A binder that settles on exposed β-strands must cover their hydrophobic side chains while accommodating the charges and backbone polar groups among them. Such a site, bordered by loops and a helix, was presented to a nanobody by a bacterial pyridine nucleotide-disulfide oxidoreductase.

Target sequence: MWGTSIIKFFDLTLGRTGLTEQEAKNLQIAYAVETITASDHAGYYPGTEKMDIKLVYHKENNLLLGAQIIGKAGVDKRIDVLATALYNNMTVEQLTDLDLAYAPPYNGVWDPIQQMARKI

Starting nanobody: EVQLVESGGGLVQPGGSLRLSCAASGFISKDDVMAWFRQAPGKEREGVSGIFWEVDFKYYADSVKGRFTISSDNAKNTVYLQMNSLRPEDTAVYYCARAVIDDDRSSQPDNVYYWGKGTLVTVSS

Structure prediction before any mutation:
């Protein structure tokens, strides 16, 4: 099982948790992937930055298998939420049910993770 | 020890194309980030594009989106930057960089960076 890691790359942060797509493929898991670009916080509050999120999940039961995120802000928070979800064997649907903290400087009403999960 | 060697720089007319290559010797971890930076005379070094080595997850600075493409060839330990529709403001020394992802929660707070020596790109009439 691959763990969680994060790297600062000048003004970018890259985070990963669980399996990559290639690792799921190598293990012959019936996986699917989905990606989005989302804002780290409410657009009307100054300093909004984009992030790209990729989820790897089991296509038959929607079990979360892994995630990768890159962005200028808010990546550390989201990768740790996803790592916790992995630890608890959550499905993609269960991510949309999380009651995540909201205030305009820190989030939108729908967290980027939840925007991603709603698309699946 | 990892060494990074850039190539493919040169003089090109506006609107032209160049492909930069970065050959890495030594060990490359699946958790490493490979990236291109550039520095124009009198300016600070800026990030251009980056790629997770073993994951097709790519980043582009806004100034180059749609014009530049990063790719990798794992069999050759090589990362490429395809630069199209070049403009005079793209003139810079382009550096390949490797950033090691810090998965160790020890006392070392910063990532370790390895840098190539750079290749000059000049976009001029």
């Amino acid at each position: 099982m691959w763990g969680t890691s994060i790297i600062k790359f000048f003004d970018l942060t890259l985070g990963r948790t669980g399996l990559t797509e290639q690792e799921a493929k190598n293990l012959q898991i019936a996986y699917a992937v989905e990606t989005i670009t989302a804002s780290d916080h409410a657009g009307y509050y100054p300093g909004t930055e984009k992030m790209d999120i990729k989820l790897v999940y089991h296509k038959e039961n929607n079990l979360l298998l892994g995630a990768q995120i890159i962005g200028k802000a808010g990546v550390d928070k989201r990768i740790d939420v996803l790592a916790t979800a992995l630890y608890n064997n959550m499905t993609v649907e269960q991510l949309t049910d999380l009651d995540l903290a909201y205030a305009p400087p820190y989030n939108g009403v729908w967290d980027p993770i939840q925007q991603m999960a709603r698309k699946i | 020890e990892v060494q990074l060697v850039e190539s493919g720089g040169g003089l090109v007319q506006p609107g032209g194309s160049l492909r930069l290559s970065c050959a890495a010797s030594g060990f490359i971890s699946k958790d490493d980030v490979m990236a291109w930076f550039r520095q124009a005379p009198g300016k600070e070094r800026e990030g251009v594009s980056g790629i997770f080595w073993e994951v097709d997850f790519k980043y582009y600075a806004d100034s180059v989106k749609g014009r530049f493409t990063i790719s990798s060839d794992n069999a050759k330990n090589t990362v490429y930057l395809q630069m199209n529709s070049l403009r005079p403001e793209d003139t810079a020394v382009y550096y390949c960089a490797r950033a090691v992802i810090d998965d160790d929660r020890s006392s070392q707070p910063d990532n370790v960076y390895y840098w190539g020596k750079g290749t000059l790109v000049t976009v001029s009439s």

Binding was never measured; every structure and outcome here is a computed prediction. Residues are numbered sequentially along each chain, without an antibody numbering scheme.

Initially, the binder's V33, A35 and F37 surrounded target F9, while F52, F57 and Y59 of CDR2 met target L14, I70 and L12, respectively. Binder D31 formed a salt bridge with target R16, and CDR3 hydrogen-bonded to the backbone of target K8. This design served as the first running best.

The variant D31->W/A35->I/Y59->V ranked lower. It removed the charge paired with target R16, added bulk beside F9 and took an aromatic ring away from L12. No reliable pose emerged, so the new contacts were unknown.

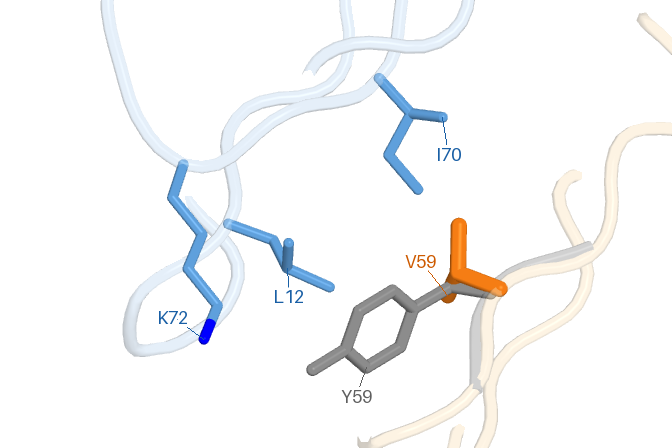
Y59->V overlaid on the earlier pose near target L12, I70 and K72, with the old side chain gray, the new one orange and target residues blue. These views use one predicted model apiece and draw its polar contacts as dashes; only those that persist from model to model count as bonds in the text.

With G50->L, the ranking was essentially unchanged. Glycine had only grazed target F9, whereas leucine reached F9, L14 and I70. There was apparently room for a hydrophobic side chain, but filling it brought no clear benefit, and the mutation was not kept.

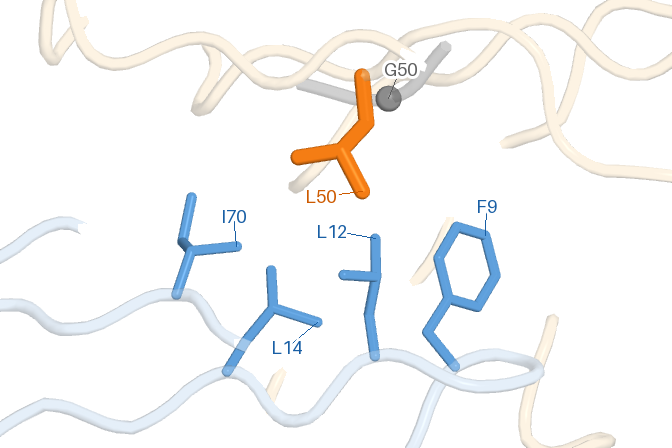
G50->L with target F9, L12, L14 and I70.

D102->E/D103->N/N111->I also ranked level with the start. Binder positions 102 and 103 made no lasting contact before or after. Isoleucine, whose side chain cannot hydrogen-bond, rested against target K8, replacing asparagine's backbone bond there and its contact with I7.

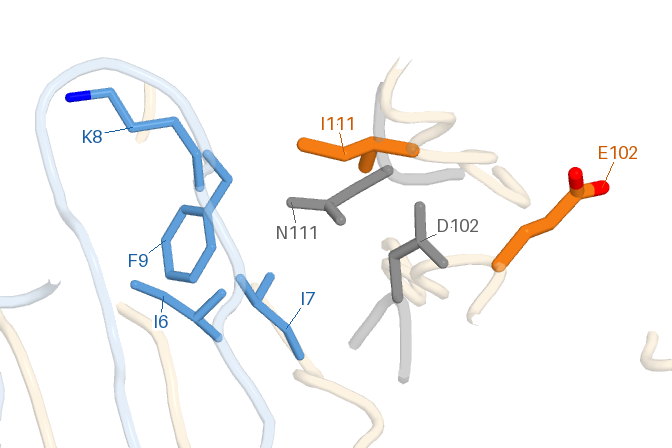
N111->I and D102->E with target I6, I7, K8 and F9.

K30->D/V33->I/N111->S made no appreciable difference, so the start remained the running best. Aspartate removed a positive charge near target R16, isoleucine kept target F9 and L14 but lost I7, and serine made no steady contact. Relief of repulsion may have offset the lost contacts.

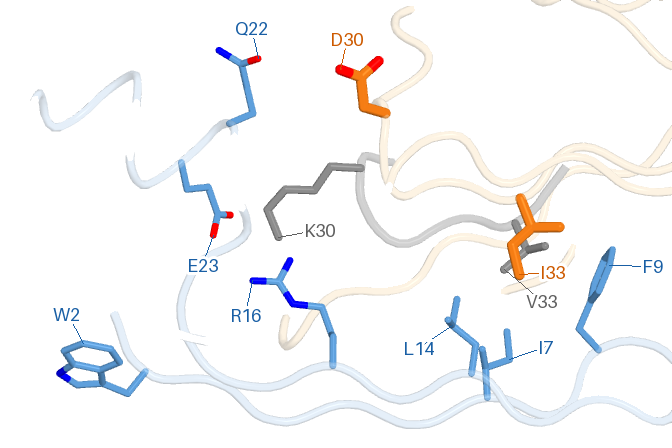
V33->I and K30->D with target I7, F9, L14, R16 and Q22.

V55->M/P109->R/N111->T was predicted to bind more tightly and became the running best. Valine had touched target T20; the longer, flexible methionine lay across two strand segments, D52 to K54 and Q68 to I70. Threonine preserved the packing on target I7 and the bond to the K8 backbone, while binder position 109 still had no steady partner. Methionine was the likeliest contributor, although no variant isolated it.

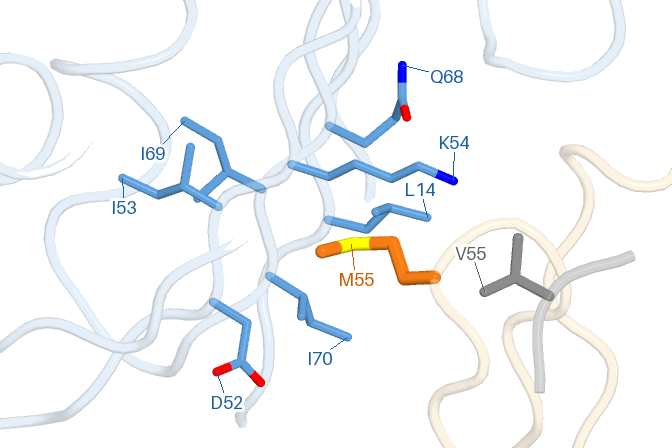
V55->M, with the old binder overlaid on the new pose, near target D52 to K54 and Q68 to I70.

I101->H left the ranking about where it was and was not retained. Histidine kept isoleucine's contact with target I7 and added S5, but binder A35 lost its contact with target F10.

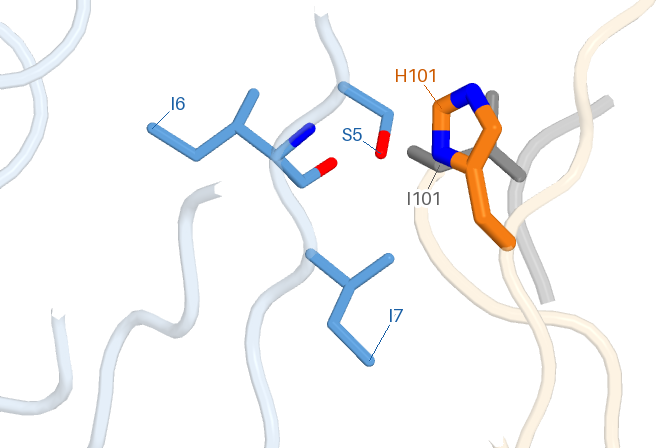
I101->H with target S5, I6 and I7.

The modelled interface improved with S29->V, which was carried forward. Neither residue contacted the target steadily. Elsewhere, binder K30 gained a hydrogen bond to target Q22, A99 met target F9, and the I101 backbone bonded to target S5. Binder D31 lost both its salt bridge to target R16 and its unfavorable proximity to E23. The effect was presumably indirect, perhaps through a change in the shape of CDR1.

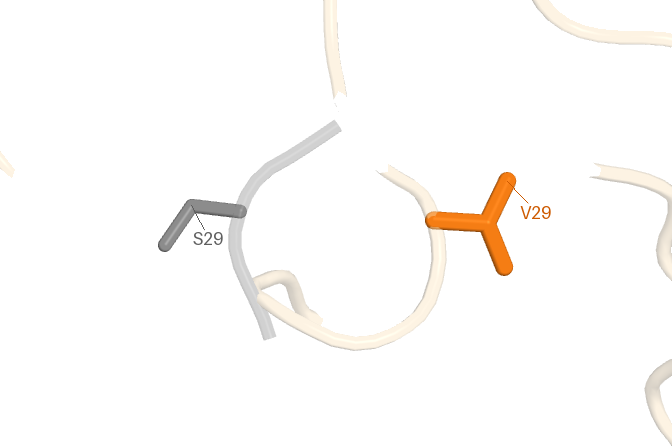
S29->V, with the old binder overlaid on the new pose and no target residue near enough to draw.

V33->F/F57->I/Y59->F ranked far lower. The original residues had together covered target F9, F10, L12, L14 and I70, and the variant could not be placed with confidence. All three replacements were hydrophobic, suggesting that this patch required more than nonpolar character.

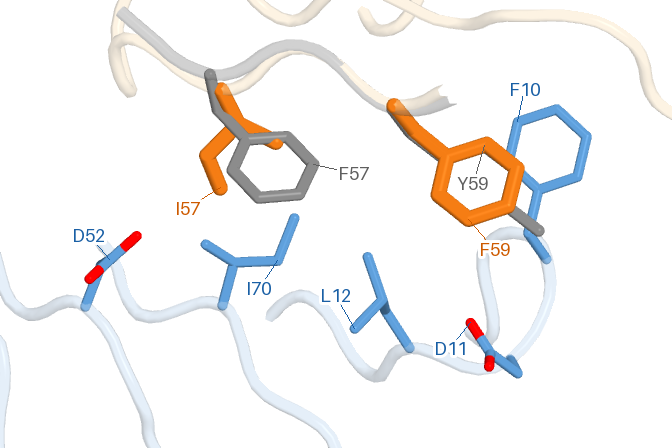
F57->I and Y59->F overlaid on the earlier pose near target F10, L12, D52 and I70.

Made again with V29 present, I101->H was expected to give a stronger binder and joined the running best. Isoleucine had contacted target I7, L14 and R16, with a backbone bond to S5. Histidine instead lay against S5 and hydrogen-bonded to the I6 backbone, as its polar ring allows. Binder D31 and F52 also gained contacts with target R16. A previously neutral mutation had become useful, possibly because V29 had altered how the binder sat.

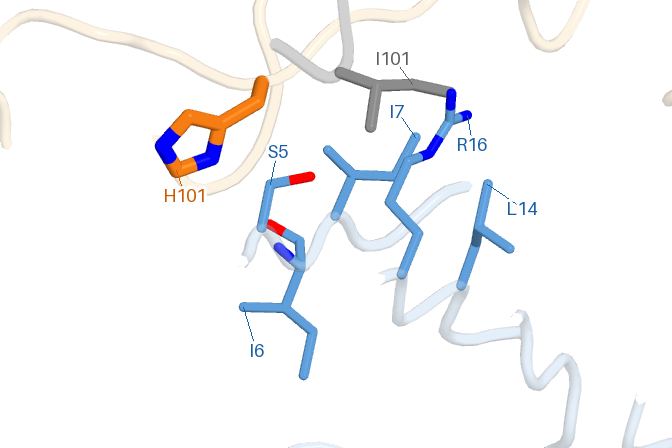
I101->H with target S5, I6, I7, L14 and R16.

With G50->L/F57->Y/Y59->I, the modelled interface deteriorated sharply. Leucine reached target F9 and isoleucine retained F10 and L12, but the new tyrosine held only I70, where phenylalanine had also covered F9 and L12. Since L50 had been tolerated earlier, the two aromatic replacements were the likelier causes.

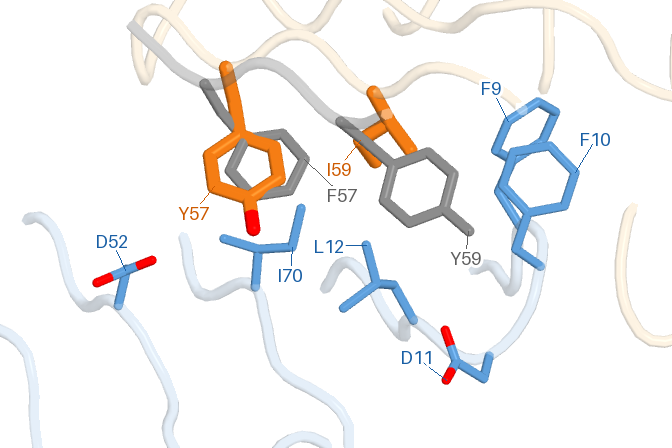
F57->Y and Y59->I with target F9, F10, L12 and I70.

Y59->D alone was predicted to bind much more weakly. Aspartate still touched target L12, but lost F10 and placed a negative charge near D11. Lost aromatic packing and repulsion probably both contributed.

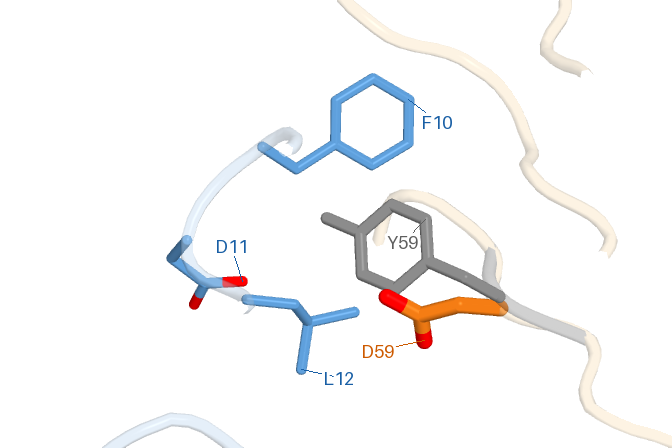
Y59->D with target F10, D11 and L12.

E54->S ranked lower. Glutamate had touched target T20, bonded to the E21 backbone and formed a salt bridge with target K54. Serine kept only a backbone bond to that lysine and added a hydrogen bond to target Q68. The long acidic side chain seemed worth its cost of lying near the like charge of E21.

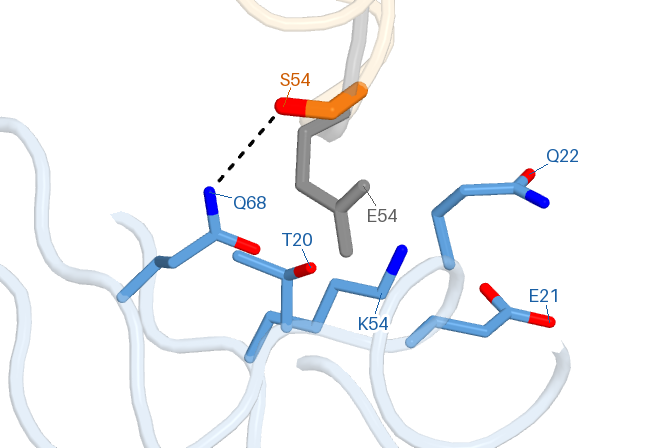
E54->S with target T20, E21, K54 and Q68.

F57->H was expected to be a weaker binder. Histidine retained target I70 and hydrogen-bonded to target D52, but gave up F9 and L12, as tyrosine had. A new polar bond apparently did not repay the lost hydrophobic cover.

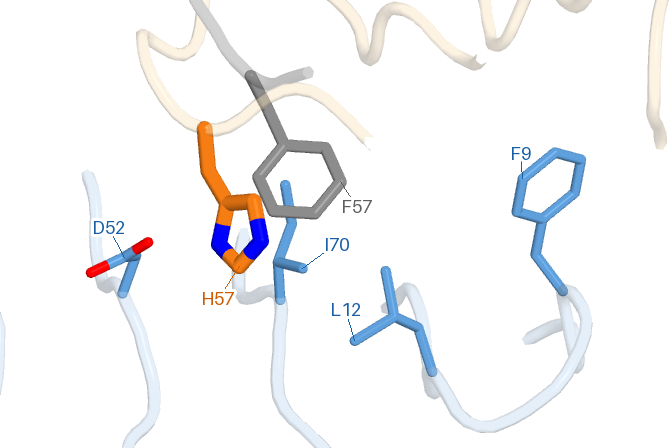
F57->H with target F9, L12, D52 and I70.

K30->N/V33->K/Y59->F ranked far below the running best. Asparagine lost the bond to target Q22, and lysine exchanged valine's contact with target F9 for I7 and L14, bringing a charge into nonpolar surroundings. Phenylalanine kept target F10 and L12. The three effects could not be separated in this variant.

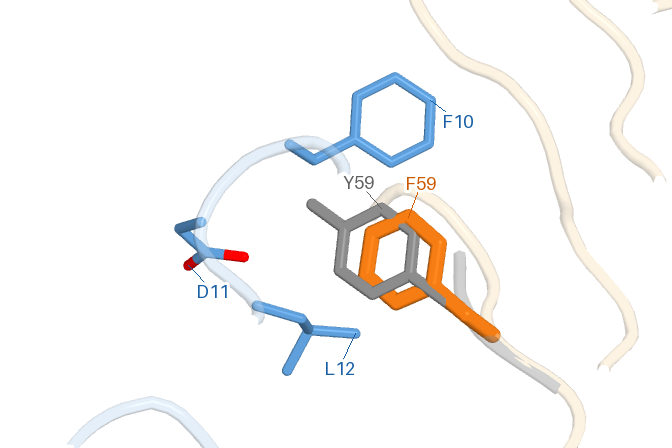
Y59->F with target F10, D11 and L12.

The modelled interface also deteriorated with V33->A/G50->S/F52->V. Alanine and serine both touched target F9, but valine at binder position 52 reached only target I70, whereas phenylalanine had spanned L14, R16 and I70. Losing that broad ring was a plausible, though unisolated, cause.

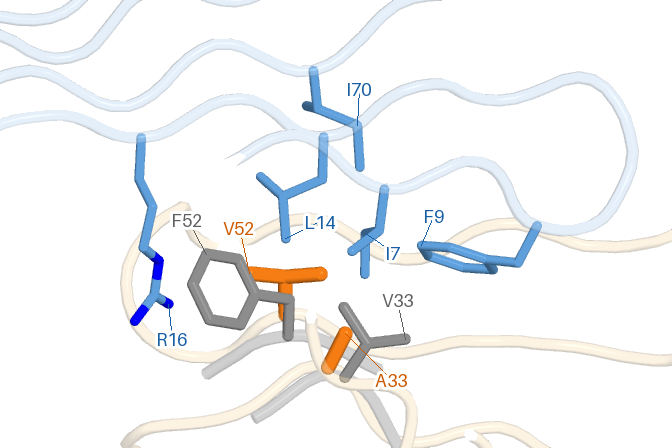
F52->V and V33->A with target F9, L14, R16 and I70.

Y59->F by itself was predicted to bind far more weakly. Phenylalanine kept target F10 and L12 and even added F9 and I70, while binder A35 and F37 shifted from target F10 to F9, and F52 lost target R16. The tyrosine hydroxyl had no identified bonding partner, so the contacts did not fully explain the loss; it may have helped position the ring. This mutation could also have burdened both triple variants that contained it.

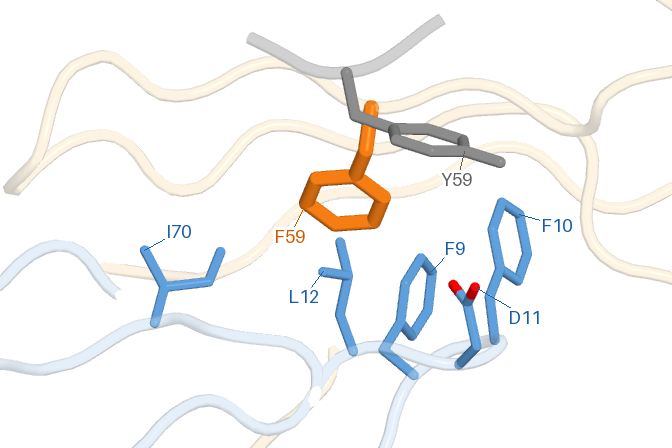
Y59->F with target F9, F10, D11, L12 and I70.

The best design overall carried S29->V/V55->M/I101->H/P109->R/N111->T. It ranked far higher than the start, and its interface was predicted with moderate confidence.

Final nanobody: EVQLVESGGGLVQPGGSLRLSCAASGFIVKDDVMAWFRQAPGKEREGVSGIFWEMDFKYYADSVKGRFTISSDNAKNTVYLQMNSLRPEDTAVYYCARAVHDDDRSSQRDTVYYWGKGTLVTVSS

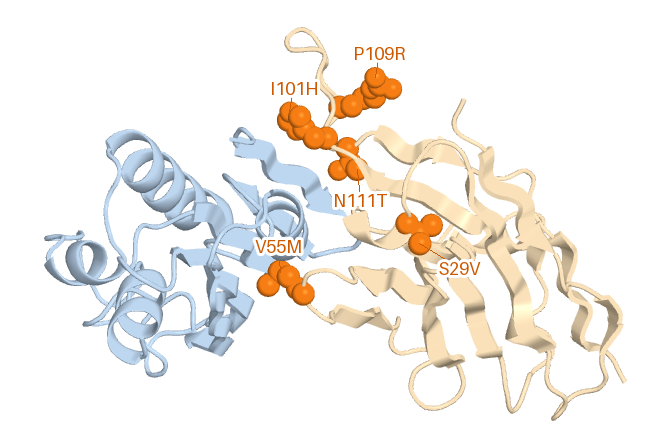
The final complex, with the target pale blue, the binder pale orange and side chains that differ from the start as orange spheres.

For this target, the predictions favored an aromatic CDR2 over the hydrophobic patch: F52 on target L14, R16 and I70, F57 on target F9, L12 and I70, and specifically tyrosine at 59 on target F10 and L12. Beside them, the best design placed flexible M55 across the strands and nonpolar V33, A35 and F37 against target F9 and F10. At the rim, the predictions favored glutamate at binder position 54 for target K54, valine at 29 despite its lack of contact and, with that valine present, histidine at 101 for the target I6 backbone. Binder K30 and T111 supplied further hydrogen bonds. The predictions disfavored shrinking the CDR2 aromatics, making position 57 more polar, removing the hydroxyl at 59 or placing an acid near target D11, and additional contacts alone did not ensure a higher rank.